User: Near the end of one target helix lies a leucine that a nanobody surrounds with framework and loop residues. The target is the PCNA-interacting partner from Annelida, possibly just one domain of it.

Target: LKLYAEQLILSYLELLVNSRNELSLATVINVPDRDIDHQSFTHIKHEAAKRNLSIYQTILSFITRIRLGGKSYAPPSDNPLTNHIKGLSEFVDVLNKLHSILEE

Starting nanobody: QVQLQESGGGLVQSGGSLRLSCAASRNLKSSDGAGWYRQAPGNQRELVASIFHSDPPDYVDSVKGRFTISRDIAENTVYLQMNSLNPEDTAVYYCKGVLTRGFALGEYWGKGTQVTVSS

A model of the two together, with the target as the first chain:
Amino acid sequence: LKLYAEQLILSYLELLVNSRNELSLATVINVPDRDIDHQSFTHIKHEAAKRNLSIYQTILSFITRIRLGGKSYAPPSDNPLTNHIKGLSEFVDVLNKLHSILEE
Amino acid sequence: QVQLQESGGGLVQSGGSLRLSCAASRNLKSSDGAGWYRQAPGNQRELVASIFHSDPPDYVDSVKGRFTISRDIAENTVYLQMNSLNPEDTAVYYCKGVLTRGFALGEYWGKGTQVTVSS
Repeated sequence: LKLYAEQLILSYLELLVNSRNELSLATVINVPDRDIDHQSFTHIKHEAAKRNLSIYQTILSFITRIRLGGKSYAPPSDNPLTNHIKGLSEFVDVLNKLHSILEE
Repeated sequence: QVQLQESGGGLVQSGGSLRLSCAASRNLKSSDGAGWYRQAPGNQRELVASIFHSDPPDYVDSVKGRFTISRDIAENTVYLQMNSLNPEDTAVYYCKGVLTRGFALGEYWGKGTQVTVSS
């Protein structure tokens, strides 16, 4: 028998092994709640398809541009990720912390 | 642990040029972002120039046409060529990296290098 929390931990670990795992990403991106509902996730998935990138790479590229700053990298109003800058940034920070722990 | 180390700062006369370098302690990738910020005494740190992937570099308006950001992936180095310097460019210049490492994204700052432009 597996607990819900155990499945969430396994989904995080699966994502660390394979960042293209869309099921794992969908499972953990809004746990804890980051204001990224299923409809918002679907819009982000569509944006990734337009760019021919994985969903995860699309998120990383978007957050990278935001953290660099500058007017050319300002979030466009028609990009579905723009409404989720805070939540996506928190998600990336969680993954960065996990990466640091695994390097120990 | 990623370290960024700036060099190339110093004292220069108005109208002169300097080239700043920022060496990264780990490999740079084309997917990484890098930029230069500066901070004059009593001011907030401001973005000067940034470079990301194959996008055109971004510059603050006051340096457009005078400064050029570039990077050399093979040398793990980011550059800022500063031409036609004026006293208003006097500041500590900081290198910033936004580096991807597998699934993680980290922000890193250098220690800064002083650029002083005399009249």

How does the binder sit?

Reply: All structures and binding outcomes here are computer predictions, not measurements. Numbering each chain sequentially, that leucine is the target's Leu68. The binder's CDR2 lies beside it, while CDR3 reaches across to the helix bearing the target's Leu95 and His99. Each mutant is built on and compared with the template, the best design so far.

User: Is the A34R, F52I mutant predicted to bind more strongly than the starting template?

Reply: No, about equally, so the template stays. In CDR1, Arg34 only grazes the target's Leu68, as alanine does. In CDR2, Ile52 keeps the target's Ser61 and Arg65 but loses phenylalanine's contacts with Thr64, Leu68 and Tyr73, at no apparent net cost.

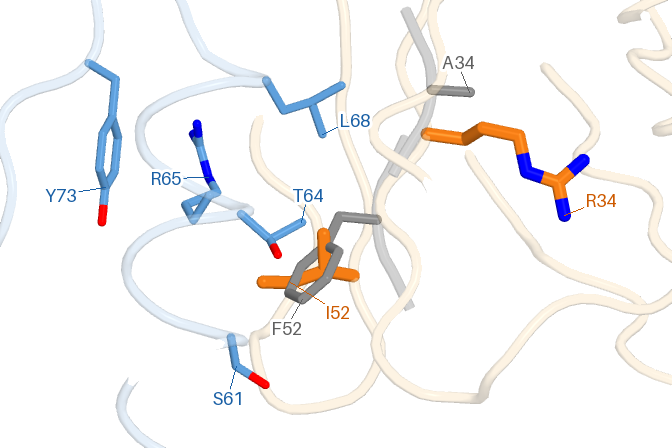
F52I and A34R near target Ser61, Arg65 and Leu68, with old side chains gray, new ones orange and target residues blue. In every panel, a dashed line is a polar contact in that particular model; the description keeps to bonds found in a majority of the models.

User: Tell me if F52Y with D55E compromises binding.

Reply: It doesn't; predicted binding strengthens, and this becomes the template. Tyr52 keeps most of phenylalanine's packing and adds a hydrogen bond to the target's Ser61. Glu55, longer than aspartate, reaches the target's Arg65 for a salt bridge. Either mutation could be responsible.

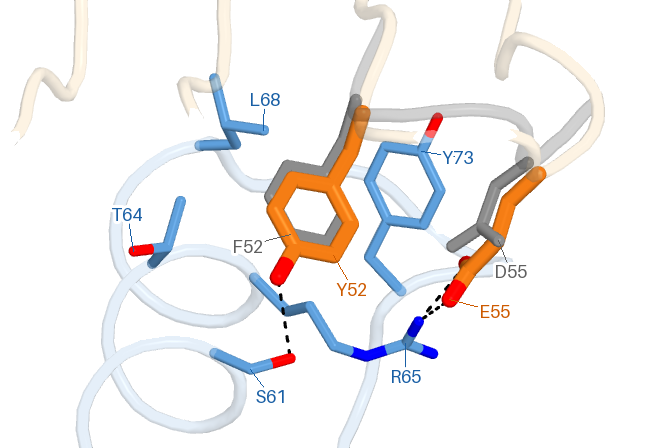
F52Y and D55E with target Ser61, Arg65 and Tyr73.

User: Does A34V with L105I improve binding, or is it a liability?

Reply: It improves predicted binding, and both mutations carry forward. Val34 still hardly meets the target. In CDR3, Ile105 packs like leucine against the target's Ile63, Thr64 and Val92, adding a backbone hydrogen bond to Asn96. The binder's Asp58 gains a salt bridge with target Arg65, while CDR2 loses bonds to Tyr73. The gain may reflect this wider resettling.

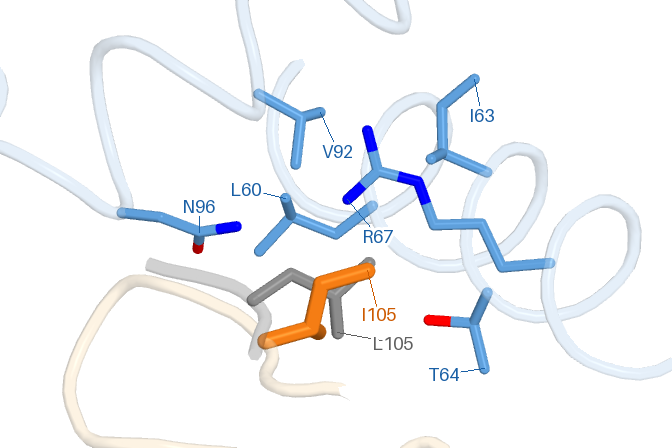
L105I with target Ile63, Thr64, Val92 and Asn96.

User: Does T100Y with A104T weaken binding?

Reply: No, it is predicted to strengthen it, giving a new template. Thr100 has no steady contact, whereas Tyr100 lies against the target's Leu60 and hydrogen-bonds to Ser61's backbone. Thr104 keeps alanine's packing on the target's Leu95 and Asn96, touches His99 and hydrogen-bonds to Asn96. Both plausibly help by combining packing with a polar bond.

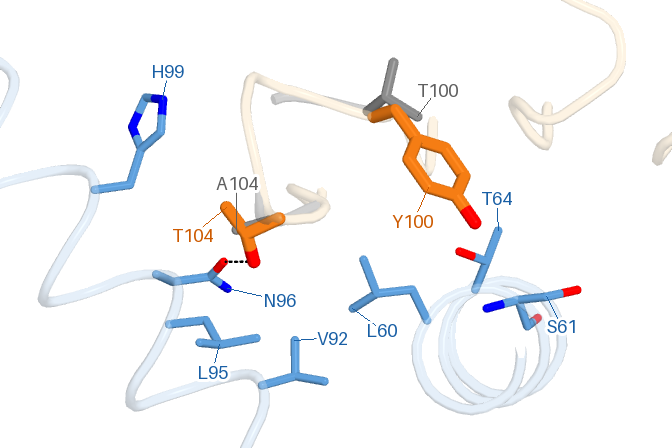
T100Y and A104T with target Leu60, Ser61 and Asn96.

User: What is your best estimate for Y100P with R101T: does it strengthen, weaken or preserve binding?

Reply: It weakens it greatly, by this estimate. Pro100 touches the target's Leu60 and Thr64 but loses the Ser61 bond. Thr101 gives up arginine's packing on target His99 and its salt bridge with Glu103. Proline may also distort the loop.

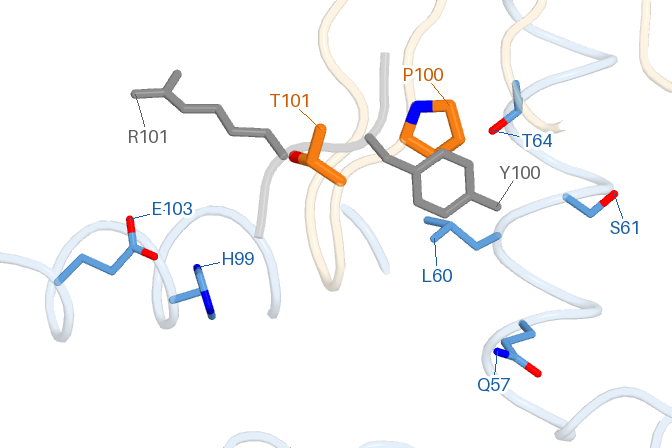
Y100P and R101T with target Leu60, His99 and Glu103.

User: Is the G102R, F103I mutant a stronger binder than the template?

Reply: No, it is predicted to be far weaker. Arg102, like glycine, only brushes the target's His99. The binder's Phe103 nestles among the target's Leu16, Leu95, Leu98, His99 and Leu102; isoleucine retains just Leu16 and a backbone bond to Tyr56. It probably underfills this hydrophobic pocket, though losing glycine's flexibility could matter too.

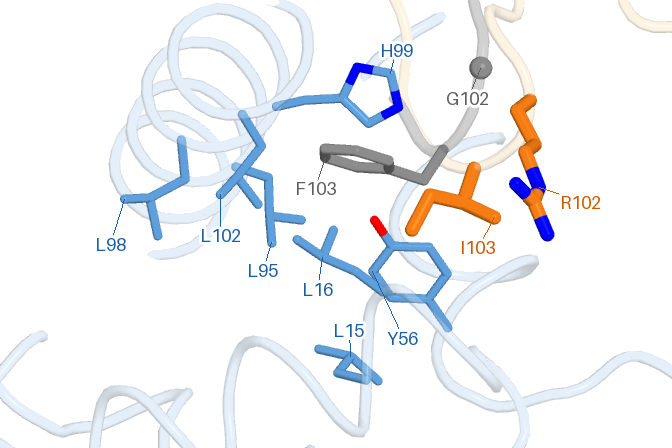
G102R and F103I with target Leu16, Leu95, Leu98 and Leu102.

User: Tell me if R101G with F103I compromises binding.

Reply: Yes, severely, in the prediction. Gly101 cannot form the salt bridge with target Glu103, and Ile103 again misses the target's Leu95, Leu98 and Leu102. Charge pairing and pocket packing go together, so their costs cannot be separated.

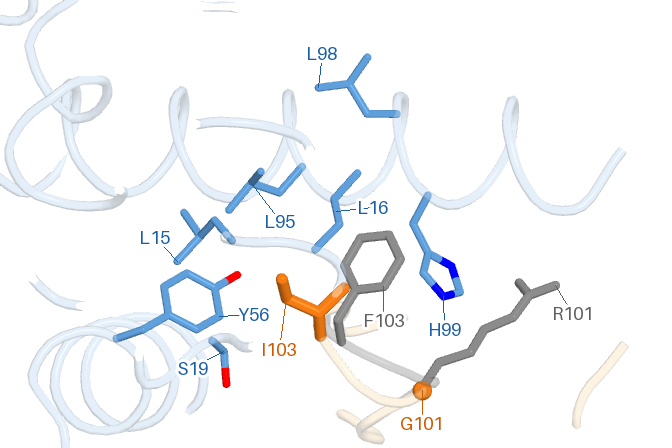
R101G and F103I with target Leu16, Leu95 and His99.

User: Does S50H with I51D improve binding, or is it a liability?

Reply: It's a major predicted liability. His50 keeps serine's contact with the target's Leu68 and adds a hydrogen bond to Arg65, while position 51 stays peripheral. These contacts don't explain the drop. Aspartate may unsettle the nanobody's core, and the binder's distant Phe103 loses some packing.

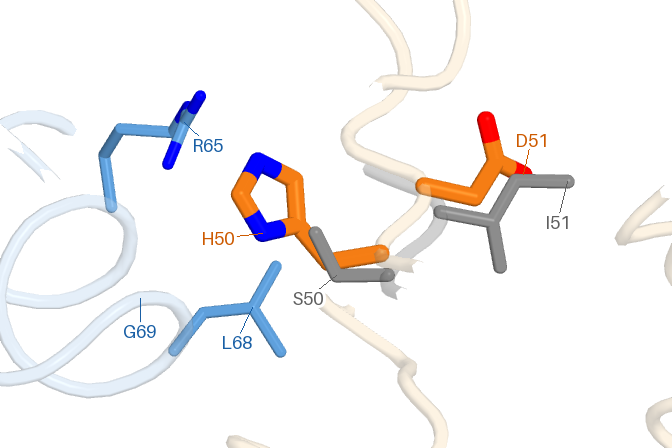
S50H and I51D with target Arg65, Leu68 and Gly69.

User: Does Y100S with I105H weaken binding?

Reply: Yes, predicted binding falls sharply, and no reliable pose emerges to show new contacts. Serine removes the ring lying on the target's Leu60, and histidine is likely a poor match for the nonpolar patch at Ile63 and Val92.

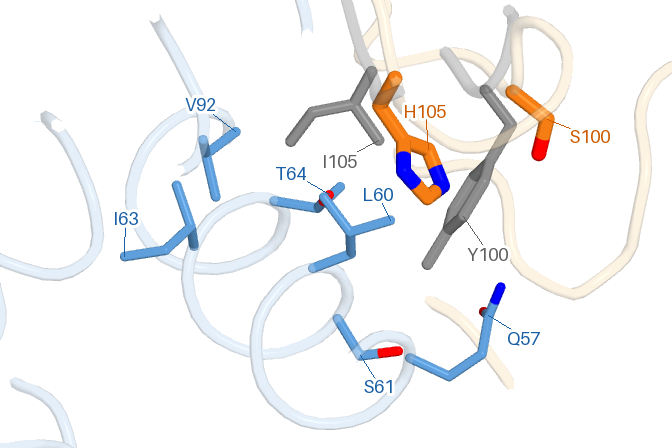
Y100S and I105H with target Leu60, Ile63 and Val92.

User: What is your best estimate for R101L with F103Q?

Reply: Much weaker binding, by this estimate. Leu101 stays against the target's His99 but cannot pair with Glu103. Gln103 hydrogen-bonds to the target's Ser19 while abandoning Leu95, Leu98 and Leu102. New polar bonds seem not to repay those losses.

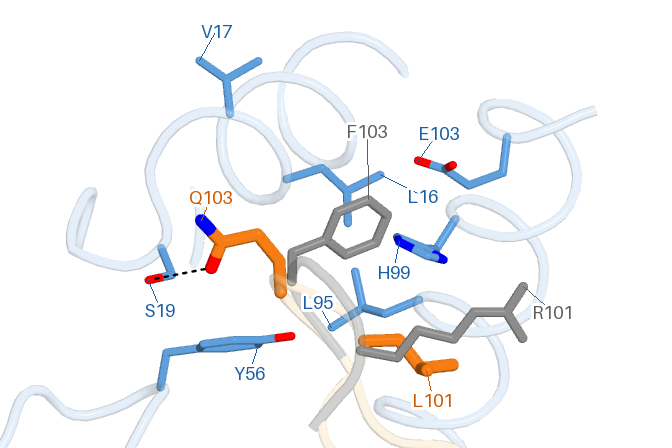
R101L and F103Q with target Ser19, His99 and Glu103.

User: Is the Y52F, F103I mutant a stronger binder than the template?

Reply: No, far weaker, as modelled. Phe52 keeps its packing but lacks the hydroxyl for the target's Ser61, and Ile103 loses most of the pocket. Isoleucine here fares badly with each partner mutation, making it the likelier cause.

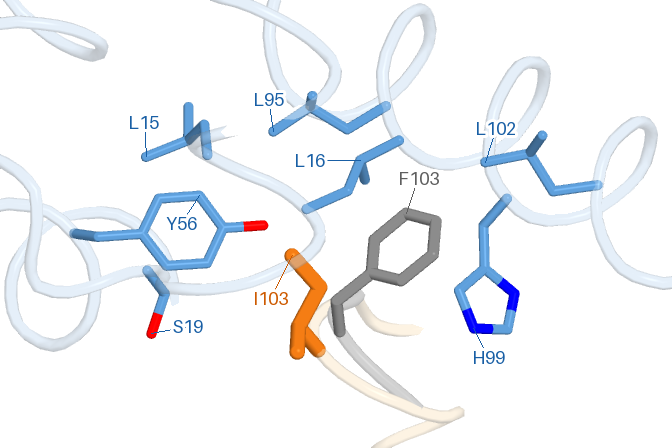
F103I with target Leu16, Tyr56, Leu95 and Leu102.

User: Tell me if Y52N with I105N compromises binding.

Reply: Yes, predicted binding is compromised, and the pose shifts. Asn52 bonds to the backbone of target Ser61 but leaves Arg65 and Leu68. Asn105 trades nonpolar packing for hydrogen bonds to the target's Asp93 and Asn96. Small amides apparently replace these larger side chains poorly.

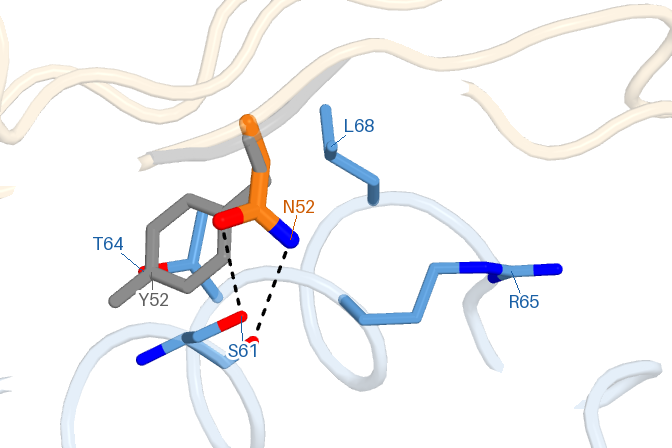
Y52N with target Ser61, Arg65 and Leu68, the old binder laid onto the new pose.

User: Does F103Y with I105V improve binding, or is it a liability?

Reply: It's a large predicted liability. Tyr103 keeps the target's Leu16 but loses the other pocket leucines, perhaps because its hydroxyl is hard to bury. The shorter Val105 touches target Leu60 instead of Ile63, Thr64 and Val92.

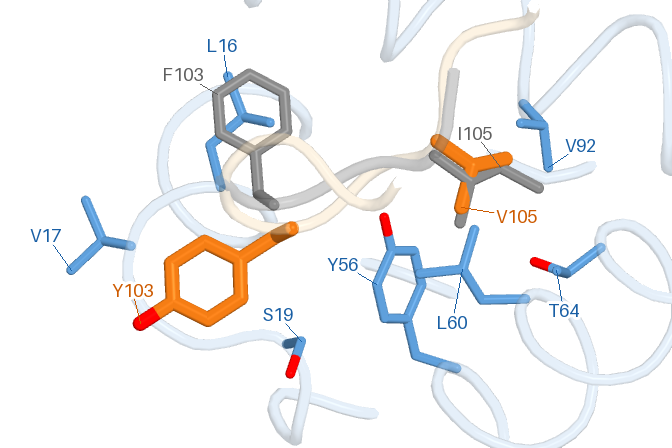
F103Y and I105V with target Leu16, Leu60 and Val92.

User: Does G33S with T104S weaken binding?

Reply: Yes, by the prediction. Ser33 packs against the target's Leu68, which glycine only skims. Ser104 still hydrogen-bonds near target Asn96 but loses His99, possibly for want of threonine's methyl. The binder's Tyr52 also loses its bond to target Ser61.

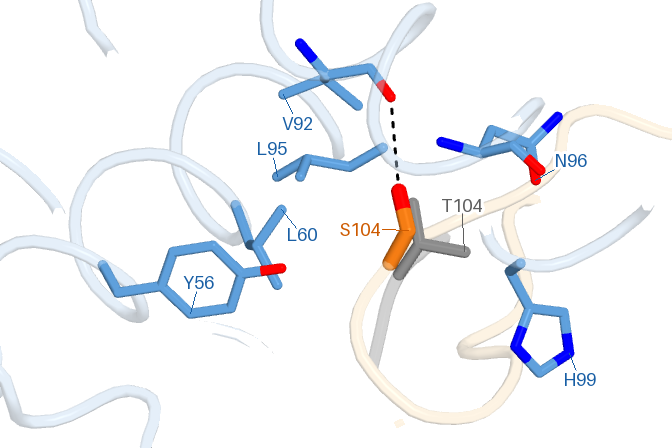
T104S with target Val92, Asn96 and His99.

User: Would you estimate that G33A with Y100T strengthens, weakens or preserves binding?

Reply: It weakens it, by this estimate. Ala33 gains packing on the target's Thr64 and Leu68, while Thr100 keeps Leu60 but loses the Ser61 bond. The binder's Tyr52 again lets go of Ser61, suggesting that a side chain at position 33 may disturb it.

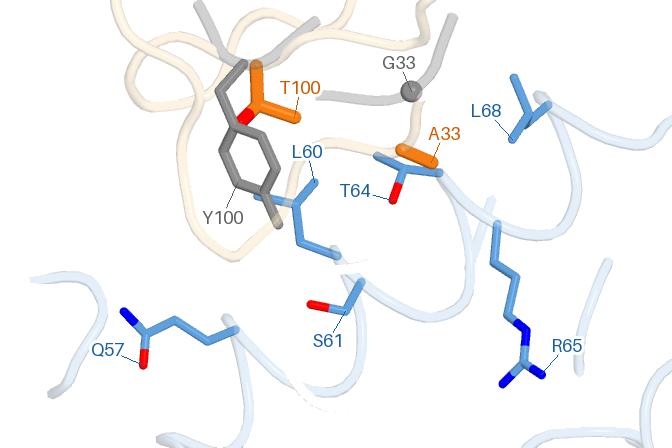
G33A and Y100T with target Leu60, Ser61 and Leu68.

User: Is the F103M, T104N mutant a stronger binder than the template?

Reply: No, it is predicted to be weaker. Met103 keeps the backbone bond to target Tyr56 but rests on Ser19 instead of the leucines. Asn104 loses the target's Leu95 and His99, yet bonds to Tyr56 and Val92's backbone, which may soften the loss.

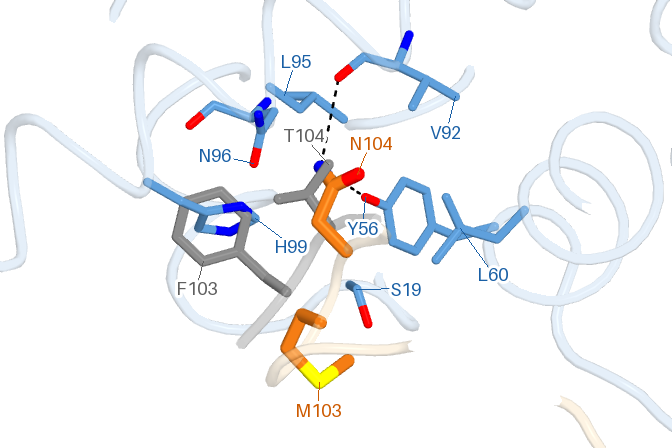
F103M and T104N with target Ser19, Tyr56 and Val92.

User: Which design comes out best, and what does this target want?

Reply: The template carrying A34V, F52Y, D55E, T100Y, A104T and L105I. Its predicted binding is far better than the start's, with moderate confidence in the interface.

Final nanobody: QVQLQESGGGLVQSGGSLRLSCAASRNLKSSDGVGWYRQAPGNQRELVASIYHSEPPDYVDSVKGRFTISRDIAENTVYLQMNSLNPEDTAVYYCKGVLYRGFTIGEYWGKGTQVTVSS

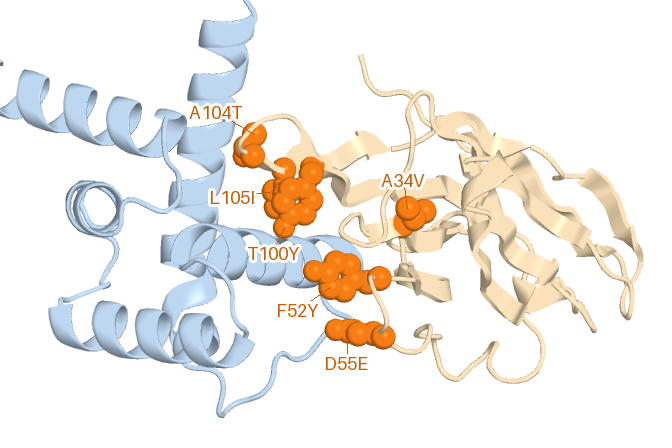
The final complex, target pale blue and binder pale orange, with side chains that differ from the start as orange spheres.

The predictions favor a binder with Phe103 in the target's leucine pocket, nonpolar Ile105 against Ile63 and Val92, and Thr104 bonding to Asn96. They favor tyrosines at binder positions 52 and 100, both packing on the helix and bonding to target Ser61. Complementary charges complete the interface: the binder's Arg101 meets target Glu103, its Glu55 and Asp58 meet Arg65, and its unvaried Glu107 meets Arg67.

They disfavor replacing Phe103 or Arg101, putting polar residues at 105, shrinking Tyr100, enlarging Gly33, and combining His50 with Asp51. Since the mutations come in pairs, each single-position preference remains an inference.